Substitutions in a nanobody designed against UPF0250 protein COA42_05480

The target was UPF0250 protein COA42_05480 from Gammaproteobacteria.

Target sequence: MSEQTPPKIEFPCPDYLIKSMGVATDDYKQAVLAVMDKHAPGYDLDKVTVKPSRNGRFISVTVFIVATGLPQLQAIFDDLKKHPSTKMVL

Starting nanobody, numbered sequentially rather than by an antibody scheme: EVQLVESGGGLVQAGGSLRLSCAASGFTIIGLLLYWYRQAPGKEREWVAAINILLFTDYADSVKGRFTISRDNSKNTVYLQMNSLKPEDTAVYYCNVEDYSSRGGYPEYWGQGTQVTVSS

Backbone model:
């Protein structure tokens, strides 16, 4: 079916939400934050949230960044998706 | 009052297609993360697809290449196009929205679901 027109986003976009879900380990949260340190340094640590899945096997890490453009976002997604424990990235 | 209403489910033969819709009322989906989940009888609810505000998508491995999530912000609706359906896709399908704009957490909203049955 046809693709929808994406909404217009101006960059830099403050408080852009990234959500990454993966295997529930302390290492996974740190891996997500390392990707953010690399591509979006200066994100607000006080806004990082971690929510476990119902069965406790996964955690969802949410980070708000200043998004500088689609290339940055794609690099973030690619790095997060490379991690073997990642199940979903948005 | 917040409502999510799924529709478009039904009985279809294997190899067929269905398009599910989830219409939101009482709030706008703009700026929200949107999900489809499914639950087969006797099984846990499982994530199927997700889409963000920039139309980035991700899918469960079991549906990649067959299902497509999309959103139409002007109709306040999220869709799931399901192609090449298999009997194992039989389930009640739920849409879900997530709003991370709230301090101290985020509300989750669920629809009541729509049944998809794929016969062999």
């Amino acid at each position: 079916m046809s693709e929808q027109t994406p909404p217009k986003i101006e960059f830099p976009c403050p408080d852009y939400l990234i959500k990454s879900m993966g295997v529930a380990t302390d290492d996974y949260k740190q891996a997500v934050l390392a990707v953010m340190d690399k591509h979006a340094p200066g994100y607000d640590l006080d806004k990082v949230t971690v929510k476990p899945s119902r069965n406790g096997r996964f955690i969802s890490v949410t980070v708000f960044i200043v998004a500088t453009g689609l290339p940055q976002l794609q690099a973030i997604f690619d790095d997060l998706k490379k991690h073997p424990s990642t199940k979903m990235v948005l | 009052e917040v409502q999510l209403v799924e529709s478009g489910g039904g009985l279809v033969q294997a190899g067929g297609s269905l398009r599910l819709s989830c219409a939101a009322s009482g709030f706008t989906i703009i700026g929200l993360l949107l999900y489809w989940y499914r639950q087969a009888p006797g099984k846990e609810r499982e994530w199927v697809a997700a889409i963000n505000i920039l139309l980035f998508t991700d899918y469960a491995d079991s549906v990649k290449g067959r299902f497509t999530i999309s959103r139409d912000n002007s109709k306040n609706t999220v869709y799931l196009q399901m192609n090449s359906l298999k009997p194992e896709d039989t389930a009640v399908y739920y849409c879900n929205v997530e709003d991370y704009s709230s301090r101290g957490g985020y509300p989750e909203y669920w629809g009541q679901g729509t049944q998809v049955t794929v016969s062999s």

All structures and binding outcomes described here were computed predictions, not measurements.

Step 1 changed binder A to K at position 50, in CDR2, where alanine had packed against target L90. This substitution gave a predicted affinity that was severely compromised. No reliable pose emerged, probably because a long, charged side chain could not fit into a snug nonpolar site. The starting design remained the baseline.

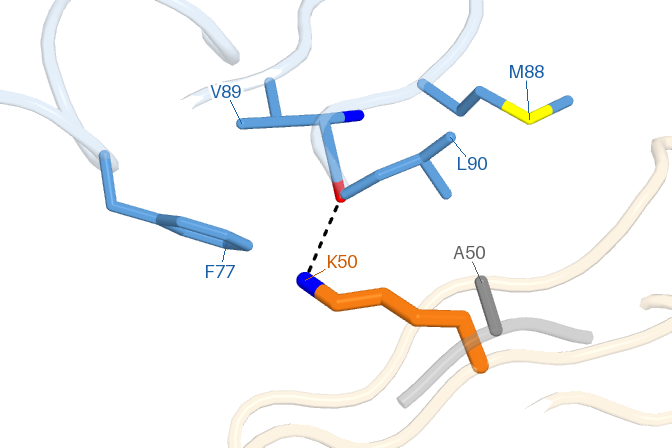
A to K at position 50 near target F77, M88, V89 and L90, with the old side chain gray, the new one orange and target residues blue. Only one of the repeated predictions is pictured each time, with dashes for its possible hydrogen bonds; some don't hold up in repeat predictions, and the text doesn't count them.

Step 2 combined I to S at position 30 (CDR1) with D to M at position 58 (CDR2). Binder I30 had no stable contact, whereas D58 lay against target M88 and hydrogen-bonded to the V89 backbone. According to the model, the pair greatly decreased binding, and it was discarded. The complex could not be placed with confidence. Losing the backbone hydrogen bond was a plausible cause, although neither change was tested alone.

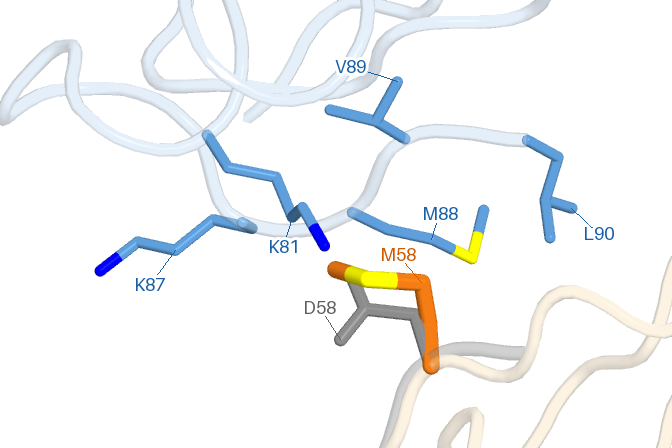
D to M at position 58, with target K81, M88 and V89.

Step 3 changed T to I at position 57, a CDR2 residue that only grazed target K81 and L90. The predicted consequence was weakened binding, so threonine stayed. The variant had no dependable pose, a result that such marginal contacts did not explain.

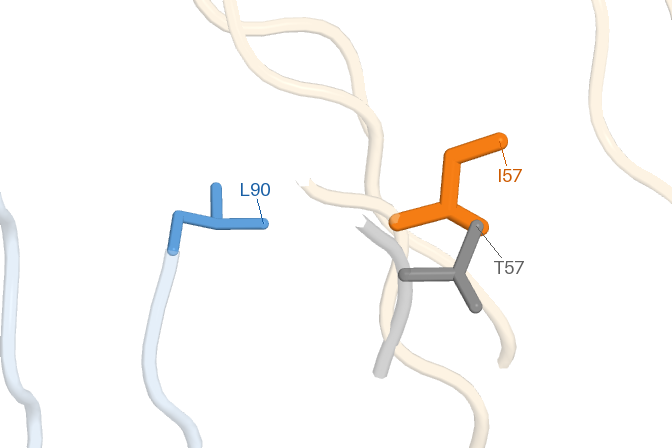
T to I at position 57, beside target L90.

Step 4 changed A to M at position 50, again at the contact with target L90. The substitution sharply reduced predicted affinity and was rejected. No credible pose was obtained. Since both lysine and nonpolar methionine fared badly here, size was a likelier obstacle than charge.

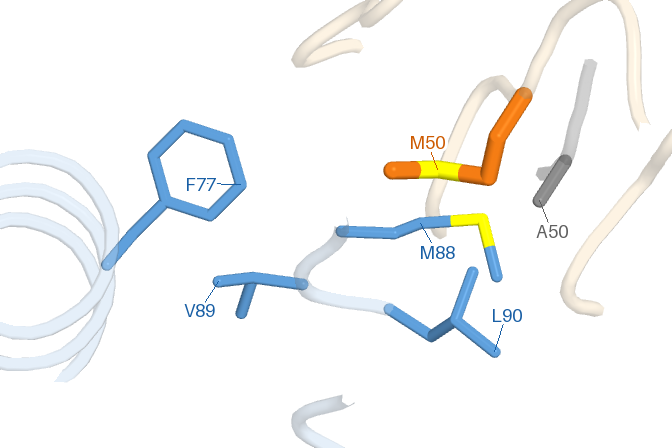
A to M at position 50, with target F77, M88 and L90.

Step 5 paired L to M at position 33 (CDR1) with L to Y at position 54 (CDR2). Binder L33 had touched target K19 and L90, and L54 had touched target I9 and Y16. Together they gave a predicted affinity that was essentially conserved, and the baseline stood. The methionine additionally reached target L17 and the tyrosine target P7, while binder E44 and D58 formed salt bridges with target R57 and K81, respectively. Packing lost by binder Y35, I53 and F56 may have offset these gains.

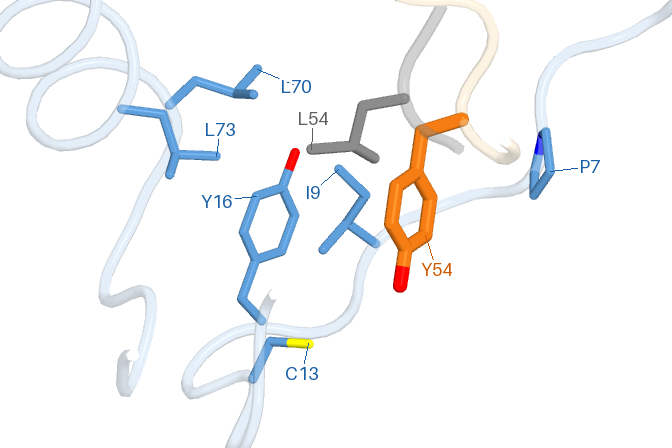
L to Y at position 54, with target P7, I9 and Y16.

Step 6 changed L to F at position 54 alone, replacing the leucine that rested on target I9 and Y16. In the model, this increased binding, and the variant became the baseline. Phenylalanine kept those contacts and reached target P7; binder F56 gained target I9, and binder D58 paired with target K81. The larger ring probably covered this hydrophobic patch better. Because the contact changes resembled those of step 5, the different outcome there could have reflected either the tyrosine hydroxyl or the accompanying methionine.

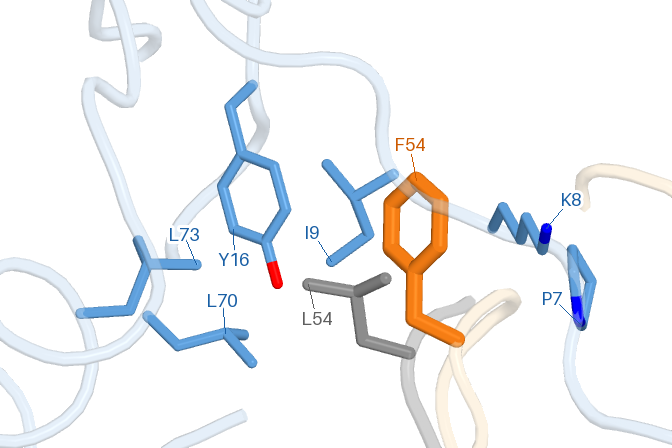
L to F at position 54, with target P7, I9 and Y16.

Step 7 made two CDR2 substitutions, N to Y at position 52 and D to E at position 58. Binder N52 had packed against target L90, while D58 engaged target K81, M88 and the V89 backbone. The computed consequence was greatly weakened binding, and neither was kept. No trustworthy pose remained. Tyrosine may have crowded the site, or glutamate, despite keeping the charge, may have been too long for the backbone hydrogen bond.

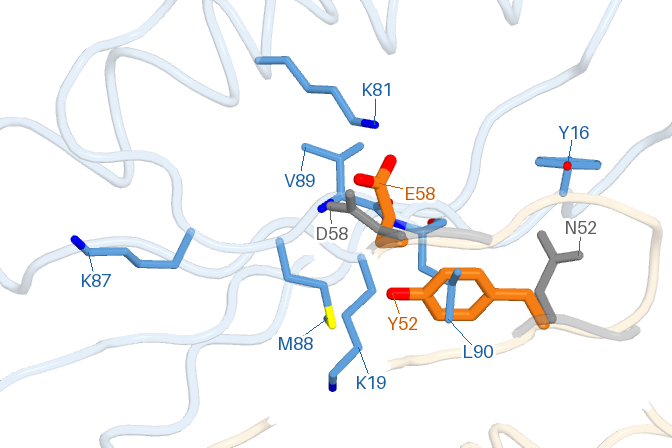
N to Y at position 52 and D to E at position 58, overlaid on the earlier pose, with target K81, V89 and L90.

Step 8 changed I to E at position 53 in CDR2, where isoleucine now only brushed target P7. The substitution enhanced predicted affinity and was carried forward. Glutamate touched P7 just as lightly, and binder L33 lost target L90, so the contacts did not account for the gain. A polar residue may simply have suited a largely exposed position.

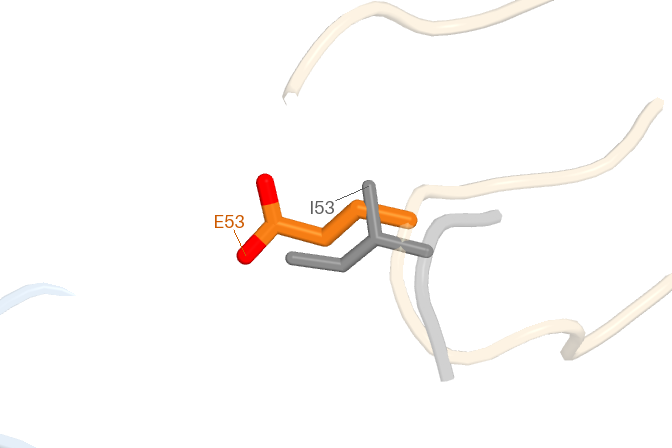
I to E at position 53, with no target residue close enough to be drawn.

Step 9 changed L to G at position 55, a CDR2 residue lying against Q4, P6 and P7 in the target's N-terminal loop. This gave a predicted affinity that was about the same, and leucine was retained. Glycine made no lasting contact. Binder N52 gained a hydrogen bond to target Y16, while binder L33 and F56 lost some packing. The leucine's contacts therefore appeared dispensable.

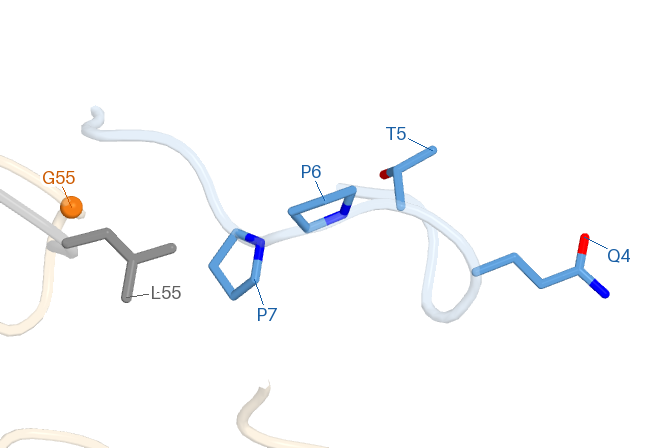
L to G at position 55, with target Q4, P6 and P7.

Step 10 reverted F to L at position 54, where the ring sat on target I9 and Y16. According to the model, the reversion decreased binding, so phenylalanine stayed. Leucine touched the same residues, but salt bridges from binder D58 to target K81 and from binder E108 to target K51 disappeared. The ring may have helped seat the whole nanobody.

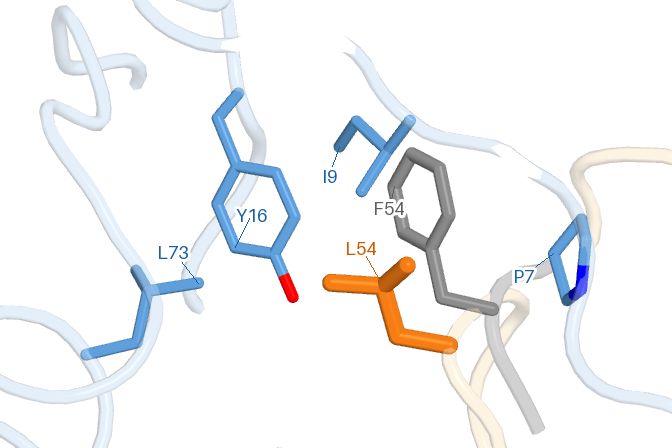
F to L at position 54, with target I9 and Y16.

Step 11 combined Y to I at position 100 with R to D at position 103, both in CDR3. Binder Y100 had packed on the target's sheet at L17, K19 and T62 and hydrogen-bonded to K19; R103 had no persistent partner. The expected consequence was weakened binding, and the pair was dropped. Isoleucine retained only target L17, aspartate skimmed target T49, and binder W110 lost target R54. Either the lost contacts or the charge reversal could have been responsible.

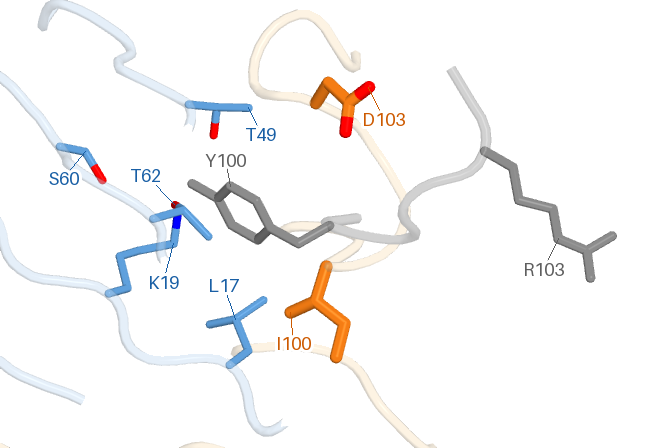
Y to I at position 100 and R to D at position 103, with target L17, K19, T49 and T62.

Step 12 changed Y to E at position 100, replacing the same tyrosine over target L17, K19 and T62. The substitution was roughly neutral with respect to predicted affinity and was not adopted. Glutamate packed on L17, formed a salt bridge with K19 and hydrogen-bonded to T62, although binder E108 lost target K51. The new polar interactions apparently compensated for the ring.

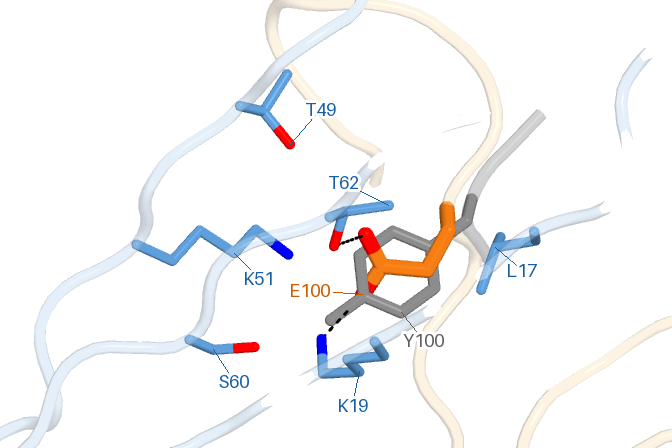
E in place of Y at position 100, with target L17, K19 and T62.

Step 13 changed E to S at position 98, a CDR3 residue that formed salt bridges with target K19 and K51. The resulting design had a predicted affinity that was severely compromised, and it was set aside. Its pose was uncertain. Short, uncharged serine could not balance the lysines, suggesting that this glutamate anchored the interface.

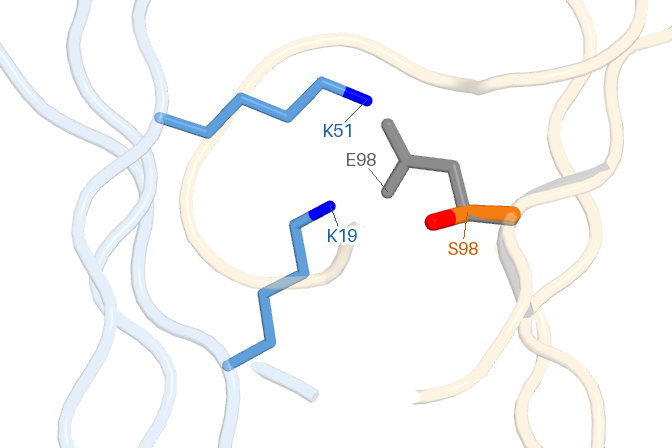
E to S at position 98, overlaid on the earlier pose, with target K19 and K51.

Step 14 paired L to N at position 32 (CDR1) with Y to I at position 100. Binder L32 had no regular contact, and Y100 touched target L17, K19 and T62. In the model, the pair increased binding, and both entered the baseline. Asparagine made no steady contact either, isoleucine packed on target L17, and binder Y106 gained target F64. Isoleucine was thus acceptable here, hinting that the aspartate had been the liability in step 11, but the benefit could not be assigned to either substitution.

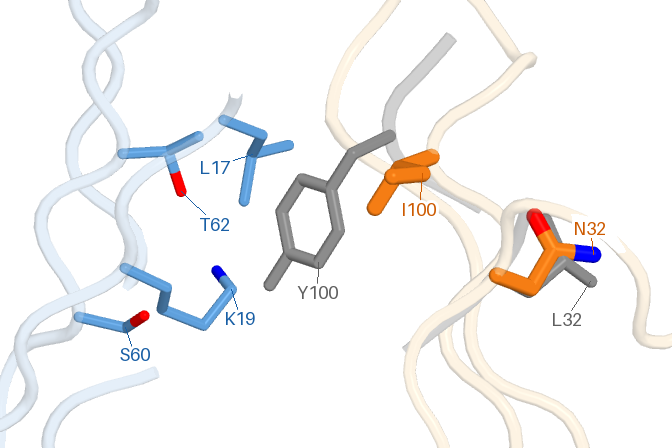
L to N at position 32 and Y to I at position 100, with target L17, K19 and T62.

Step 15 changed L to V at position 55, where leucine now touched only target Q4. The predicted consequence was weakened binding, and valine was not kept. It packed against target P6 and P7, while binder E98 lost its salt bridge to target K51. As glycine had been tolerated, reduced size was an unlikely cause; branching next to the backbone may have constrained the CDR2 turn.

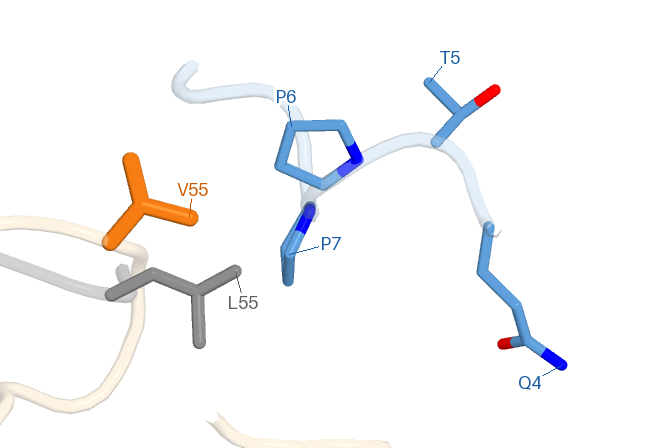
L to V at position 55, with target Q4, P6 and P7.

Step 16 combined L to G at position 55 with P to E at position 107 (CDR3). Binder L55 had touched target Q4, and P107 had no consistent contact. The double substitution enhanced predicted affinity and became the baseline. Neither new residue steadily engaged the target, but binder L33 gained target L17, and binder Y35 and N52 hydrogen-bonded to target K19 and Y16, respectively. The E98 bridge to target K51 and the Y106 contact with target F64 were lost. The loops may have settled more favorably. Glycine alone had been neutral, but on a different baseline, so the glutamate's role remained uncertain.

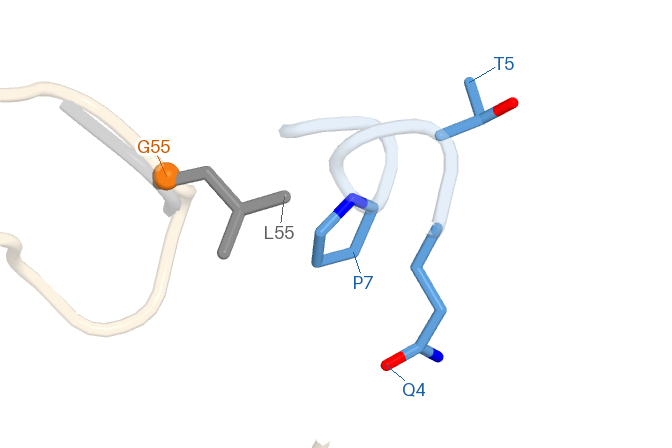
L to G at position 55, with target Q4, T5 and P7.

Step 17 paired I to S at position 30 with F to L at position 54. Binder I30 had no stable partner, and F54 lay on target I9 and Y16. These changes gave a predicted affinity that was compromised, and both were discarded. Serine stayed clear of the target and leucine kept the ring's partners, but binder F56 lost target I9. Given step 10, removal of the ring was the likelier cause.

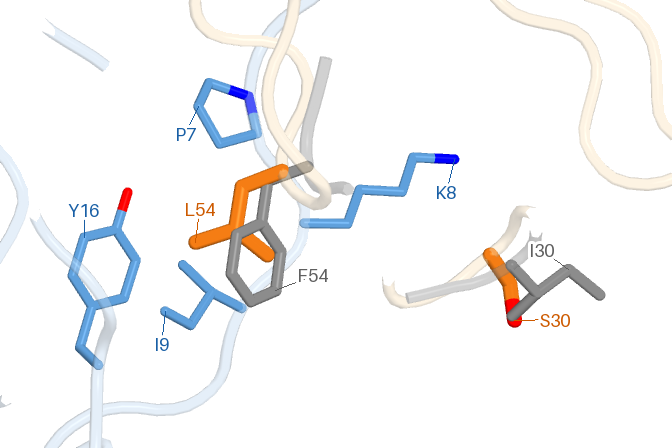
I to S at position 30 and F to L at position 54, with target I9 and Y16.

Step 18 combined Y to F at position 35 (CDR1) with S to A at position 102 (CDR3), removing a hydroxyl from each. Binder Y35 had hydrogen-bonded to target K19 and packed on M88, and S102 had touched target D15, K47 and F64. According to the model, the pair decreased binding, leaving the baseline unchanged. Phenylalanine packed against target K19, M88 and L90 without the hydrogen bond, and alanine lost D15. Added packing apparently did not replace the polar contacts, though the two effects were not separated.

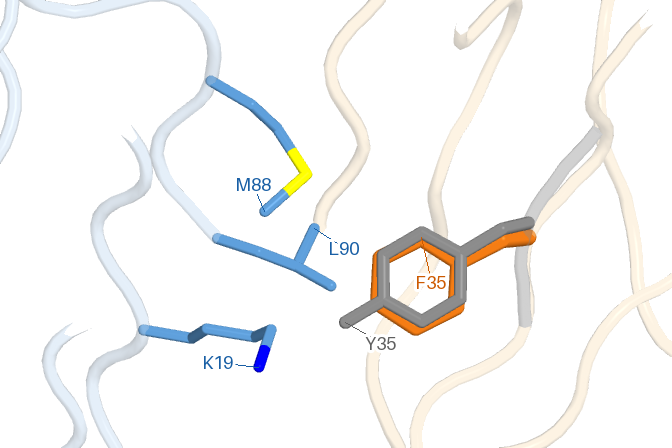
Y to F at position 35, with target K19, M88 and L90.

Step 19 changed Y to E at position 106, a CDR3 residue packed against target K51. The computed consequence was weakened binding, so tyrosine remained. Glutamate formed no salt bridge or other steady contact, and binder L33, Y35 and S102 lost their links to target L17, K19 and D15, respectively. The ring probably supported CDR3 by lying along the lysine's nonpolar stem, which an opposite charge could not reproduce.

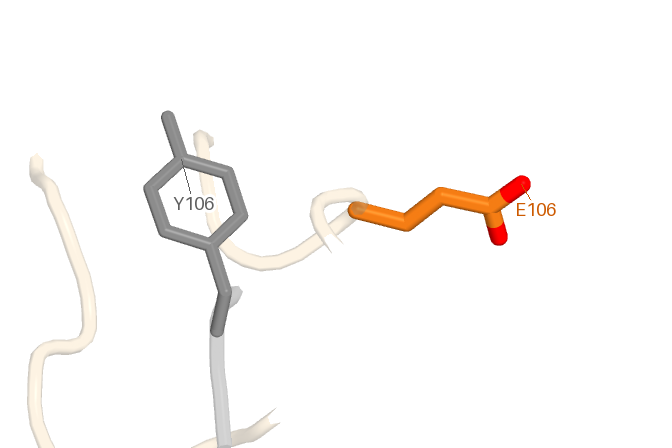
Y to E at position 106, with the old binder overlaid on the new pose and no target residue near enough to be drawn.

The best design was the baseline from step 16, which carried N32, E53, F54, G55, I100 and E107. It had a confidently modelled interface and was predicted to bind far better than the starting nanobody.

Final sequence: EVQLVESGGGLVQAGGSLRLSCAASGFTIIGNLLYWYRQAPGKEREWVAAINEFGFTDYADSVKGRFTISRDNSKNTVYLQMNSLKPEDTAVYYCNVEDISSRGGYEEYWGQGTQVTVSS

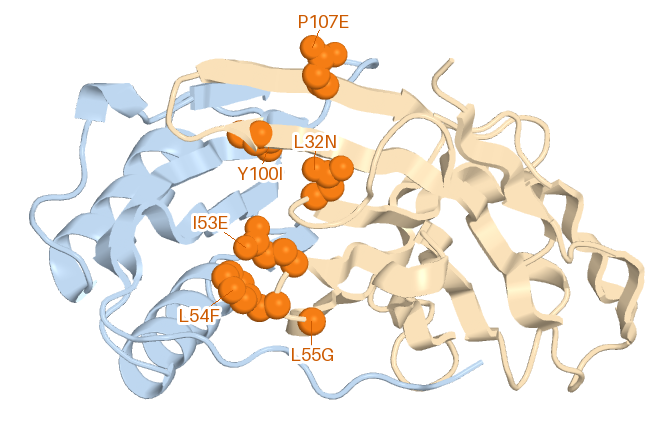
The final complex, with the target pale blue, the binder pale orange and side chains that differ from the start shown as orange spheres.

Overall, the predictions favored a binder that combined hydrophobic packing with precisely placed polar groups. Target I9 and Y16 were best covered by phenylalanine at binder position 54, with F56 alongside. The target's C-terminal strand, M88 to L90, suited a small alanine at binder position 50, asparagine at 52, and aspartate at 58 to reach the V89 backbone and K81. Target K19 called for glutamate at binder position 98 and probably the hydroxyl of Y35, and target K51 for the ring of binder Y106. Binder position 100, over target L17, accepted tyrosine, glutamate or isoleucine, and the best design had polar residues or glycine at the peripheral positions 32, 53, 55 and 107. The predictions argued against long side chains at binder position 50, isoleucine at 57, valine at 55, leucine at 54, removing the charge at 98, and trading the ring at 106 for an acid.